Client: The target is the head-tail adaptor protein from Streptomyces: MGTERVWAYRVEEPHGSHGWRPHGGPSHRWRGRVTTESRSEDAKYVAALVTTDLVTEWKVNGVSEQHVRVIVWAGEEGTGPEDAVFTLEIRPNVDGK

The starting antibody Fv, numbered sequentially along each chain, is: VH: EVQLVESGGGLVQPGGSLRLSCAASGFTFSDYHMSWVRQAPGKGLEWVSVISKDGKSNYADSVKGRFTISRHNSKNTLYLQMNSLRAEDTAVYYCARLLKYFDVWGQGTTVTVSS VL: DIVMTQSPSFLSASVGDRVTITCRASQGIFILLAWYQQKPGKAPKLLIYATRRLQSGVPSRFSGSGSGTEFTLTISSLQPEDFATYYCQQNSVNTPWTFGQGTKLEIK

Predicted complex (target, then binder):
Amino acid sequence: MGTERVWAYRVEEPHGSHGWRPHGGPSHRWRGRVTTESRSEDAKYVAALVTTDLVTEWKVNGVSEQHVRVIVWAGEEGTGPEDAVFTLEIRPNVDGK
Amino acid sequence: EVQLVESGGGLVQPGGSLRLSCAASGFTFSDYHMSWVRQAPGKGLEWVSVISKDGKSNYADSVKGRFTISRHNSKNTLYLQMNSLRAEDTAVYYCARLLKYFDVWGQGTTVTVSS
Amino acid sequence: DIVMTQSPSFLSASVGDRVTITCRASQGIFILLAWYQQKPGKAPKLLIYATRRLQSGVPSRFSGSGSGTEFTLTISSLQPEDFATYYCQQNSVNTPWTFGQGTKLEIK
């Protein structure tokens, strides 16, 4: 089934005691759009594709896993997880996760 | 056409040195991370080293301190300086472009370390 | 390091067969897995990334599935040009890129 869909995403990192800010600073590198071609490619898979890019960049730059969240919306970028279709949180590998 | 072409392989004695080159064409070289991956005779693939588009480098533990990856963006060329070579470094060395995974590979250049 | 273990290491099959190759990671890698094809004397070629997304130019008879620690590559109807060695590769954080030992697919 050739169902093309557009998704928006933003990667955020912790900021302050309870807040979040865009990951990667002012460059806006870690926000944008992803197009999928199949209904089996859902918001969770879109988050996984973004995570692939994140991890590649971390490994290349020799940095450890970072605490981030990947927020995915259908169509246009929203406000935050409260209006998202899916949110994936990546936490550093620590005891008990 | 995106293309990577390695050169500089050869026969060298243990403790010797070689410098491998990889000529890139068909893409904006300075926009991409680049890597070396090797394959010992009859064996599988082993990642060796990566250099970011910004020049940061990282190495597999087995080569750290002996190998140096570098790039010359205006010449569209990736390099691997290999020092203190050992028999276990014998392999085909592939130049690879890193987008998300290793999406473009050269044909490889053979390094043989033997007495 | 994350150890990637493929099974089988060797597979004999006929043209037209459905072939499945399995890759197991020593710890969870989410969907951060790629598959490569390598023919004798040639460089590896990326087939699939992010577990199931086909690289441009790869025939639709190739498909991937899995998550966590268990992954499969399937060729739905084997063609003569598919006889090769196949490698899986993980891209998990805080480890070097590591590959499976390979699965050699030969004509029966």

Consultant: All structures and binding outcomes here are computed predictions, with no measurements behind them.

Client: The first trial is heavy-chain Lys100→Gln in CDR-H3. The lysine forms a salt bridge with target Asp53 and a backbone hydrogen bond to Thr56. Is the variant at least as good as the start?

Consultant: Yes, it is predicted to roughly match it. Glutamine keeps the backbone bond, hydrogen-bonds to Asp53 and touches Thr52, so the charge seems dispensable. The start remains the template, the design each substitution is made on.

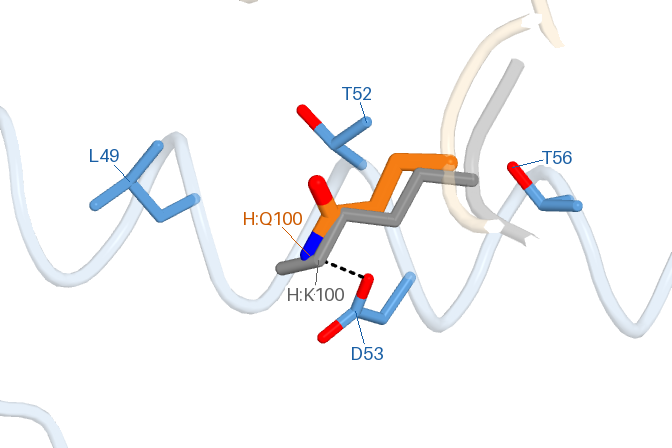
Heavy-chain Lys100→Gln near target Asp53 and Thr56, with the old side chain gray, the new one orange and target residues blue. The close-ups each come from a single predicted structure, whose polar contacts are dashed; the text goes by what most predictions agree on, which may be fewer bonds.

Client: Light-chain Trp97 in CDR-L3 rests on target Lys59 and Val60. Tell me what Trp97→Phe does to affinity.

Consultant: It lowers predicted affinity. Phenylalanine keeps Lys59 but loses Val60, probably because its smaller ring cannot span both.

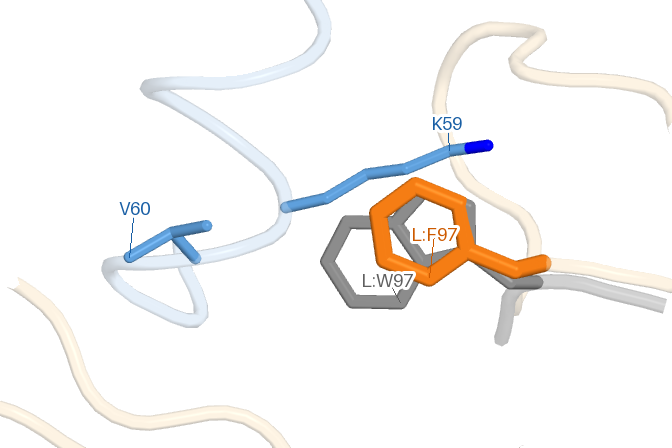
Light-chain Trp97→Phe beside target Lys59 and Val60.

Client: Heavy-chain Ser52 in CDR-H2 only grazes target Val60 and Asn61. What does Ser52→Tyr do?

Consultant: It sharply reduces predicted affinity, and no reliable binding arrangement emerges. There may be too little room for a ring.

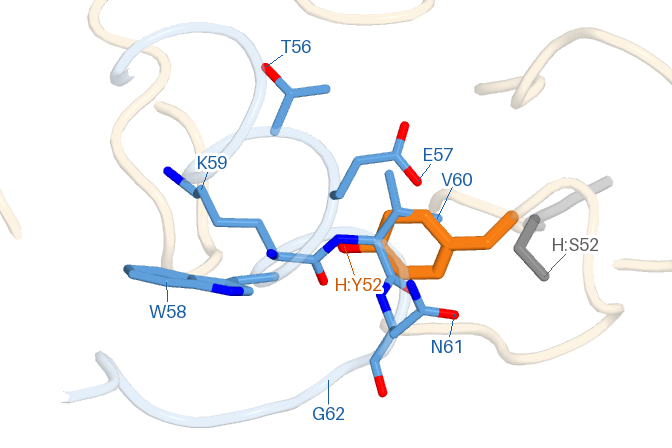
Heavy-chain Ser52→Tyr, laid onto the template's pose near target Val60 and Asn61.

Client: Heavy-chain Asn58, also in CDR-H2, brushes target Lys59 and Gly62. What happens to binding with Asn58→Gln?

Consultant: It is predicted to go up. Glutamine lies against target Val60 and hydrogen-bonds to its backbone; the extra methylene probably brings the amide within reach. This variant becomes the template.

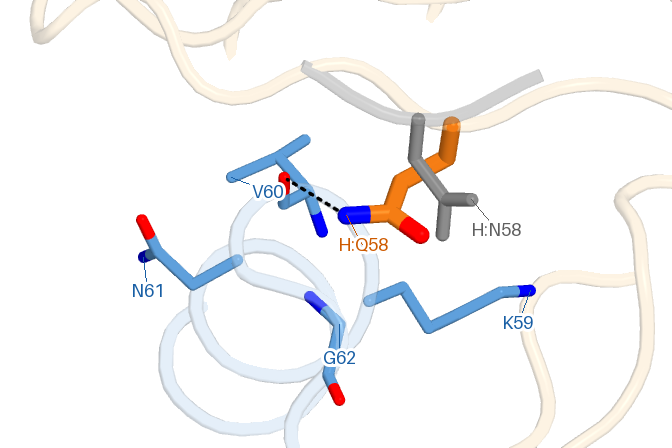
Heavy-chain Asn58→Gln beside target Lys59 through Gly62.

Client: Heavy-chain Lys56 in CDR-H2 leans on target Asn61. Does Lys56→Gly at least equal the template?

Consultant: No, it falls short in the predictions. Glycine makes no lasting contact, and heavy-chain Gln58 loses its hydrogen bond to target Val60. A more flexible loop may be partly responsible.

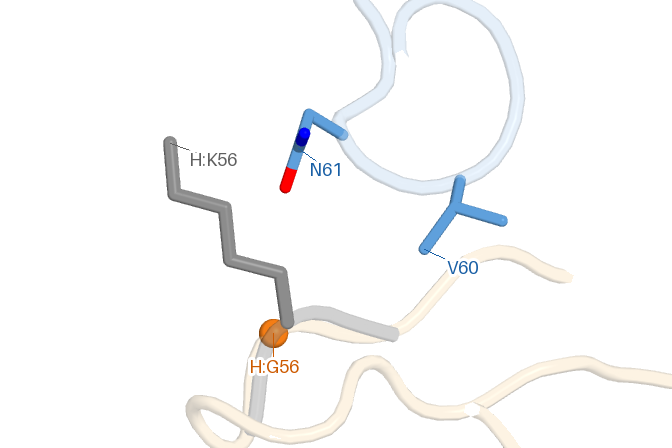
Heavy-chain Lys56→Gly near target Val60 and Asn61.

Client: Heavy-chain His33 in CDR-H1 hydrogen-bonds to target Glu57 and sits against both it and Val60. Tell me how His33→Thr affects affinity.

Consultant: It lowers predicted affinity greatly, leaving no dependable pose. Threonine is probably too short to replace a ring that supplies both polar bonding and packing.

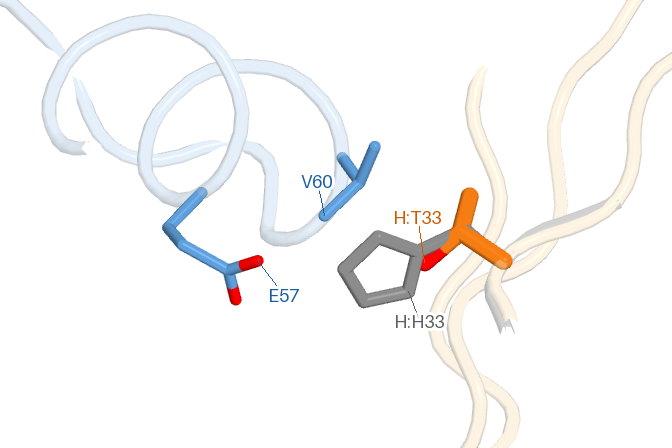
Heavy-chain His33→Thr, laid onto the template's pose beside target Glu57 and Val60.

Client: Light-chain Asn94 in CDR-L3 touches target Ser64 and hydrogen-bonds to the backbone of Glu65. What does Asn94→His do?

Consultant: It reduces predicted affinity. Histidine bonds to the Glu65 side chain instead and loses Ser64. The compact amide may fit this target loop better.

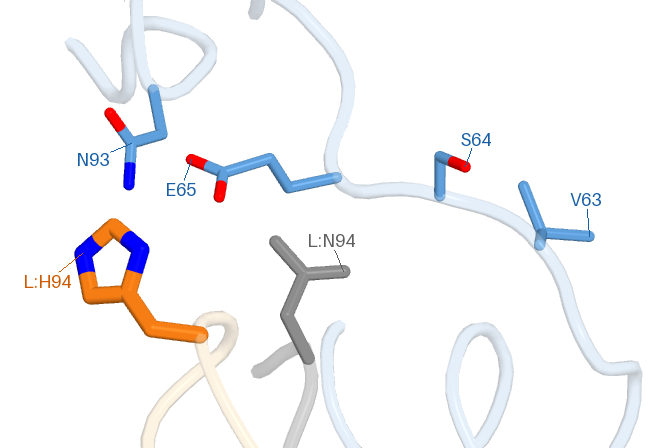
Light-chain Asn94→His near target Val63, Ser64 and Glu65.

Client: Light-chain Leu32 in CDR-L1 contacts target Thr52 and Val55. What happens to binding with Leu32→Tyr?

Consultant: Predicted binding goes up. Tyrosine keeps both contacts and adds packing and a hydrogen bond with target Thr51. A broad ring with a polar tip seems to suit this threonine-rich helix face, although light-chain Phe30 loses touch with Thr51 and heavy-chain Tyr101 with Thr52. This is now the template.

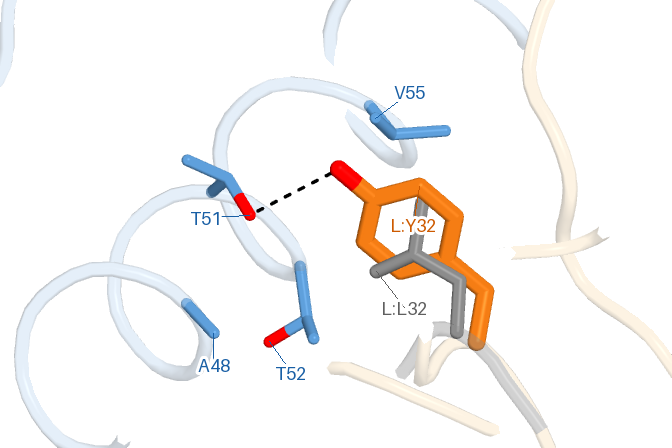
Light-chain Leu32→Tyr against target Thr51, Thr52 and Val55.

Client: Next is light-chain Tyr32→Ser, replacing that ring on target Thr51, Thr52 and Val55. Does it match or beat the template?

Consultant: No, it is predicted to fall far short. Serine hydrogen-bonds to target Thr52 but gives up the packing, suggesting that a hydroxyl alone is not enough.

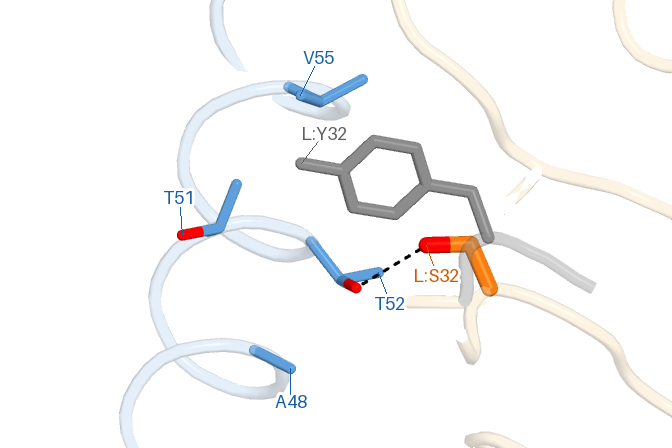
Light-chain Tyr32→Ser near target Thr51, Thr52 and Val55.

Client: Heavy-chain Tyr101 in CDR-H3 now only skims target Thr52. Tell me what Tyr101→His does to affinity.

Consultant: It leaves predicted affinity about unchanged. Histidine's contact is equally faint, so this position probably contributes little. The template keeps tyrosine.

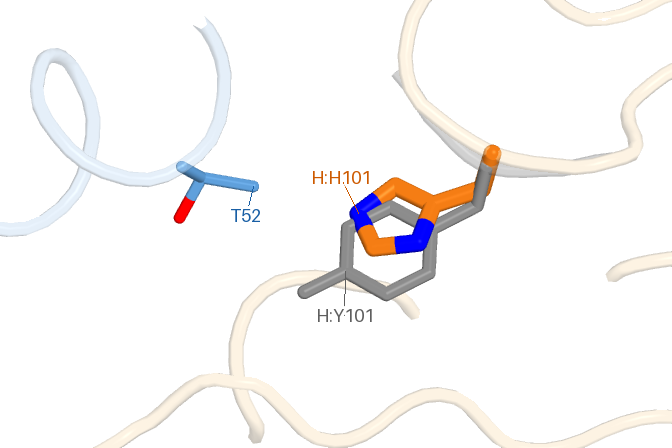
Heavy-chain Tyr101→His beside target Thr52.

Client: Light-chain Phe30 in CDR-L1 lies against target Ala48 and Leu88. What does Phe30→Ile do?

Consultant: It reduces predicted affinity. Isoleucine hardly reaches Ala48 and loses Leu88. Bridging these nonpolar residues, one on a helix and one on a strand, apparently takes the ring's length.

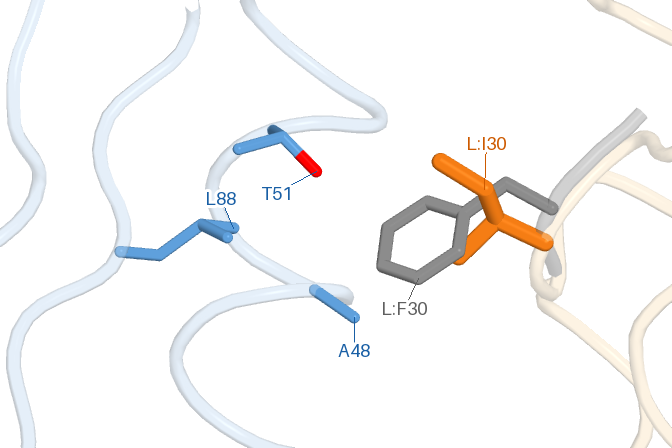
Light-chain Phe30→Ile near target Ala48, Thr51 and Leu88.

Client: Light-chain Ala50 in CDR-L2 hydrogen-bonds through its backbone to target Tyr45. What happens to binding with Ala50→Leu?

Consultant: It is expected to go down. Leucine keeps the bond and adds contacts with target Tyr45, Ala48 and Leu49. However, light-chain Tyr32 loses target Val55, and heavy-chain His33 no longer packs against target Glu57. The bulk may nudge the antibody out of its fit.

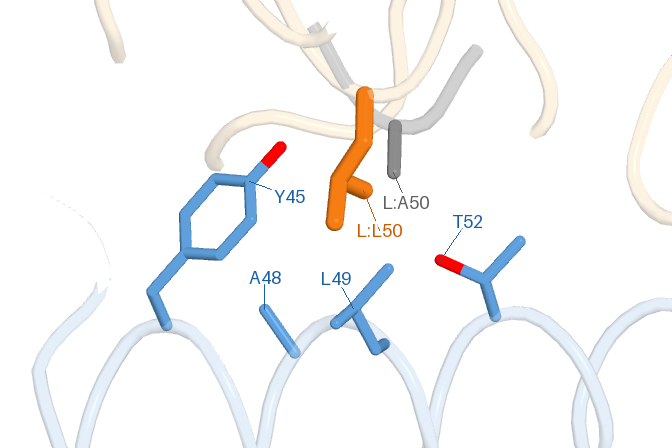
Light-chain Ala50→Leu among target Tyr45, Ala48, Leu49 and Thr52.

Client: Light-chain Ala50→His replaces the same alanine, with its backbone bond to target Tyr45. Is that at least as good as the template?

Consultant: No, it is predicted to be much weaker. Histidine keeps the bond and touches target Leu49 and Thr52, but heavy-chain Lys100 loses its backbone bond to target Thr56. As with leucine, added bulk seems to disturb contacts elsewhere.

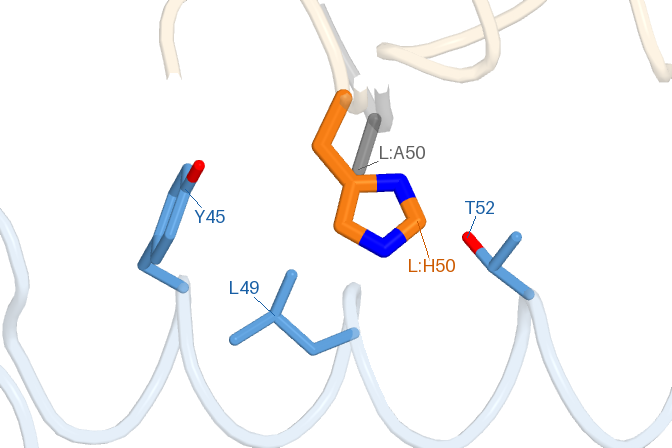
Light-chain Ala50→His near target Tyr45, Leu49 and Thr52.

Client: Light-chain Ser92 in CDR-L3 makes a backbone hydrogen bond to target Lys59. Tell me how Ser92→Asn affects affinity.

Consultant: Predicted affinity stays about the same. Asparagine keeps the bond, which presumably depends little on the side chain. The template retains serine.

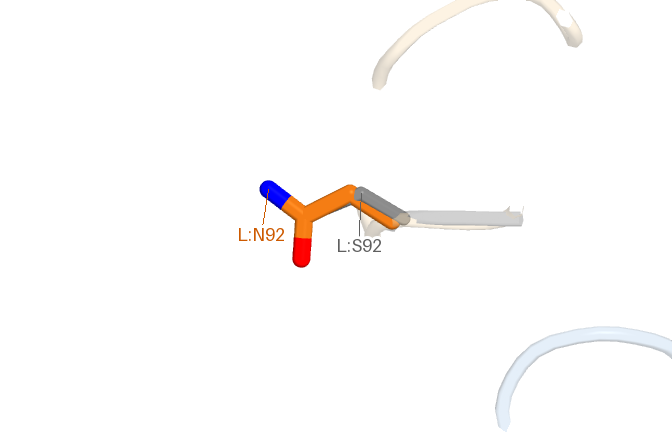
Light-chain Ser92→Asn, with no target residue close enough to be drawn.

Client: Light-chain Tyr32 hydrogen-bonds to target Thr51 and covers it along with Thr52 and Val55. What does Tyr32→Asp do?

Consultant: It reduces predicted affinity steeply. Aspartate touches and hydrogen-bonds to Thr52 but loses Thr51 and Val55. Like serine, it is probably too small and polar to cover this patch.

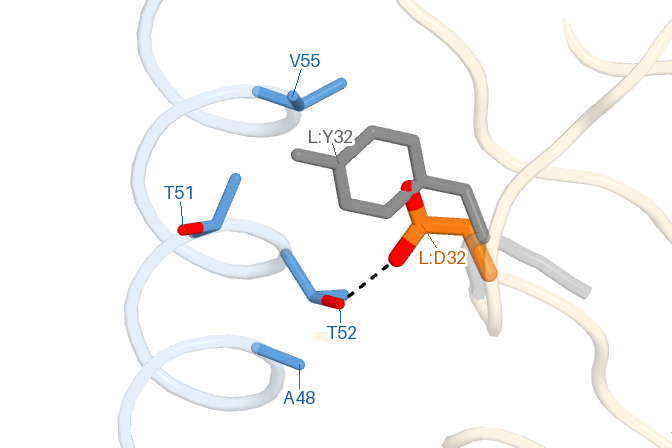
Light-chain Tyr32→Asp near target Thr51, Thr52 and Val55.

Client: Which design is best overall?

Consultant: The one carrying heavy-chain Asn58→Gln and light-chain Leu32→Tyr. It is predicted to bind far better than the start, with moderate confidence in the modelled interface.

Its sequence is: VH: EVQLVESGGGLVQPGGSLRLSCAASGFTFSDYHMSWVRQAPGKGLEWVSVISKDGKSQYADSVKGRFTISRHNSKNTLYLQMNSLRAEDTAVYYCARLLKYFDVWGQGTTVTVSS VL: DIVMTQSPSFLSASVGDRVTITCRASQGIFIYLAWYQQKPGKAPKLLIYATRRLQSGVPSRFSGSGSGTEFTLTISSLQPEDFATYYCQQNSVNTPWTFGQGTKLEIK

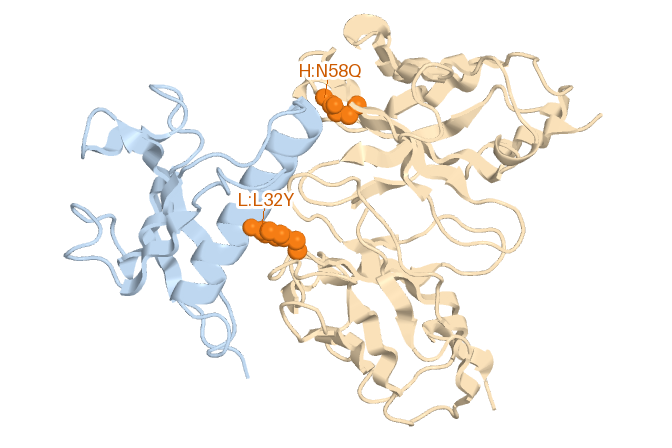
The final complex, with the target pale blue, the binder pale orange and side chains that differ from the start as orange spheres.

Client: What does this target want from a binder?

Consultant: The predictions favor close coverage of the target's helical stretch from Tyr45 to Asn61. In the light chain, that means large aromatics: Phe30 across target Ala48 and Leu88, Tyr32 over Thr51, Thr52 and Val55, and Trp97 on Lys59 and Val60. They also favor polar groups with the right reach: heavy-chain His33 to target Glu57, heavy-chain Gln58 to the Val60 backbone, and light-chain Asn94 to the Glu65 backbone. Heavy-chain Lys56 is worth keeping against target Asn61.

Heavy-chain positions 100 and 101 and light-chain position 92 each tolerate the one substitution tried. The predictions argue against shrinking the three light-chain aromatics or heavy-chain His33, and against adding bulk at heavy-chain Ser52 or light-chain Ala50, where small side chains appear to let the rest of the interface fit.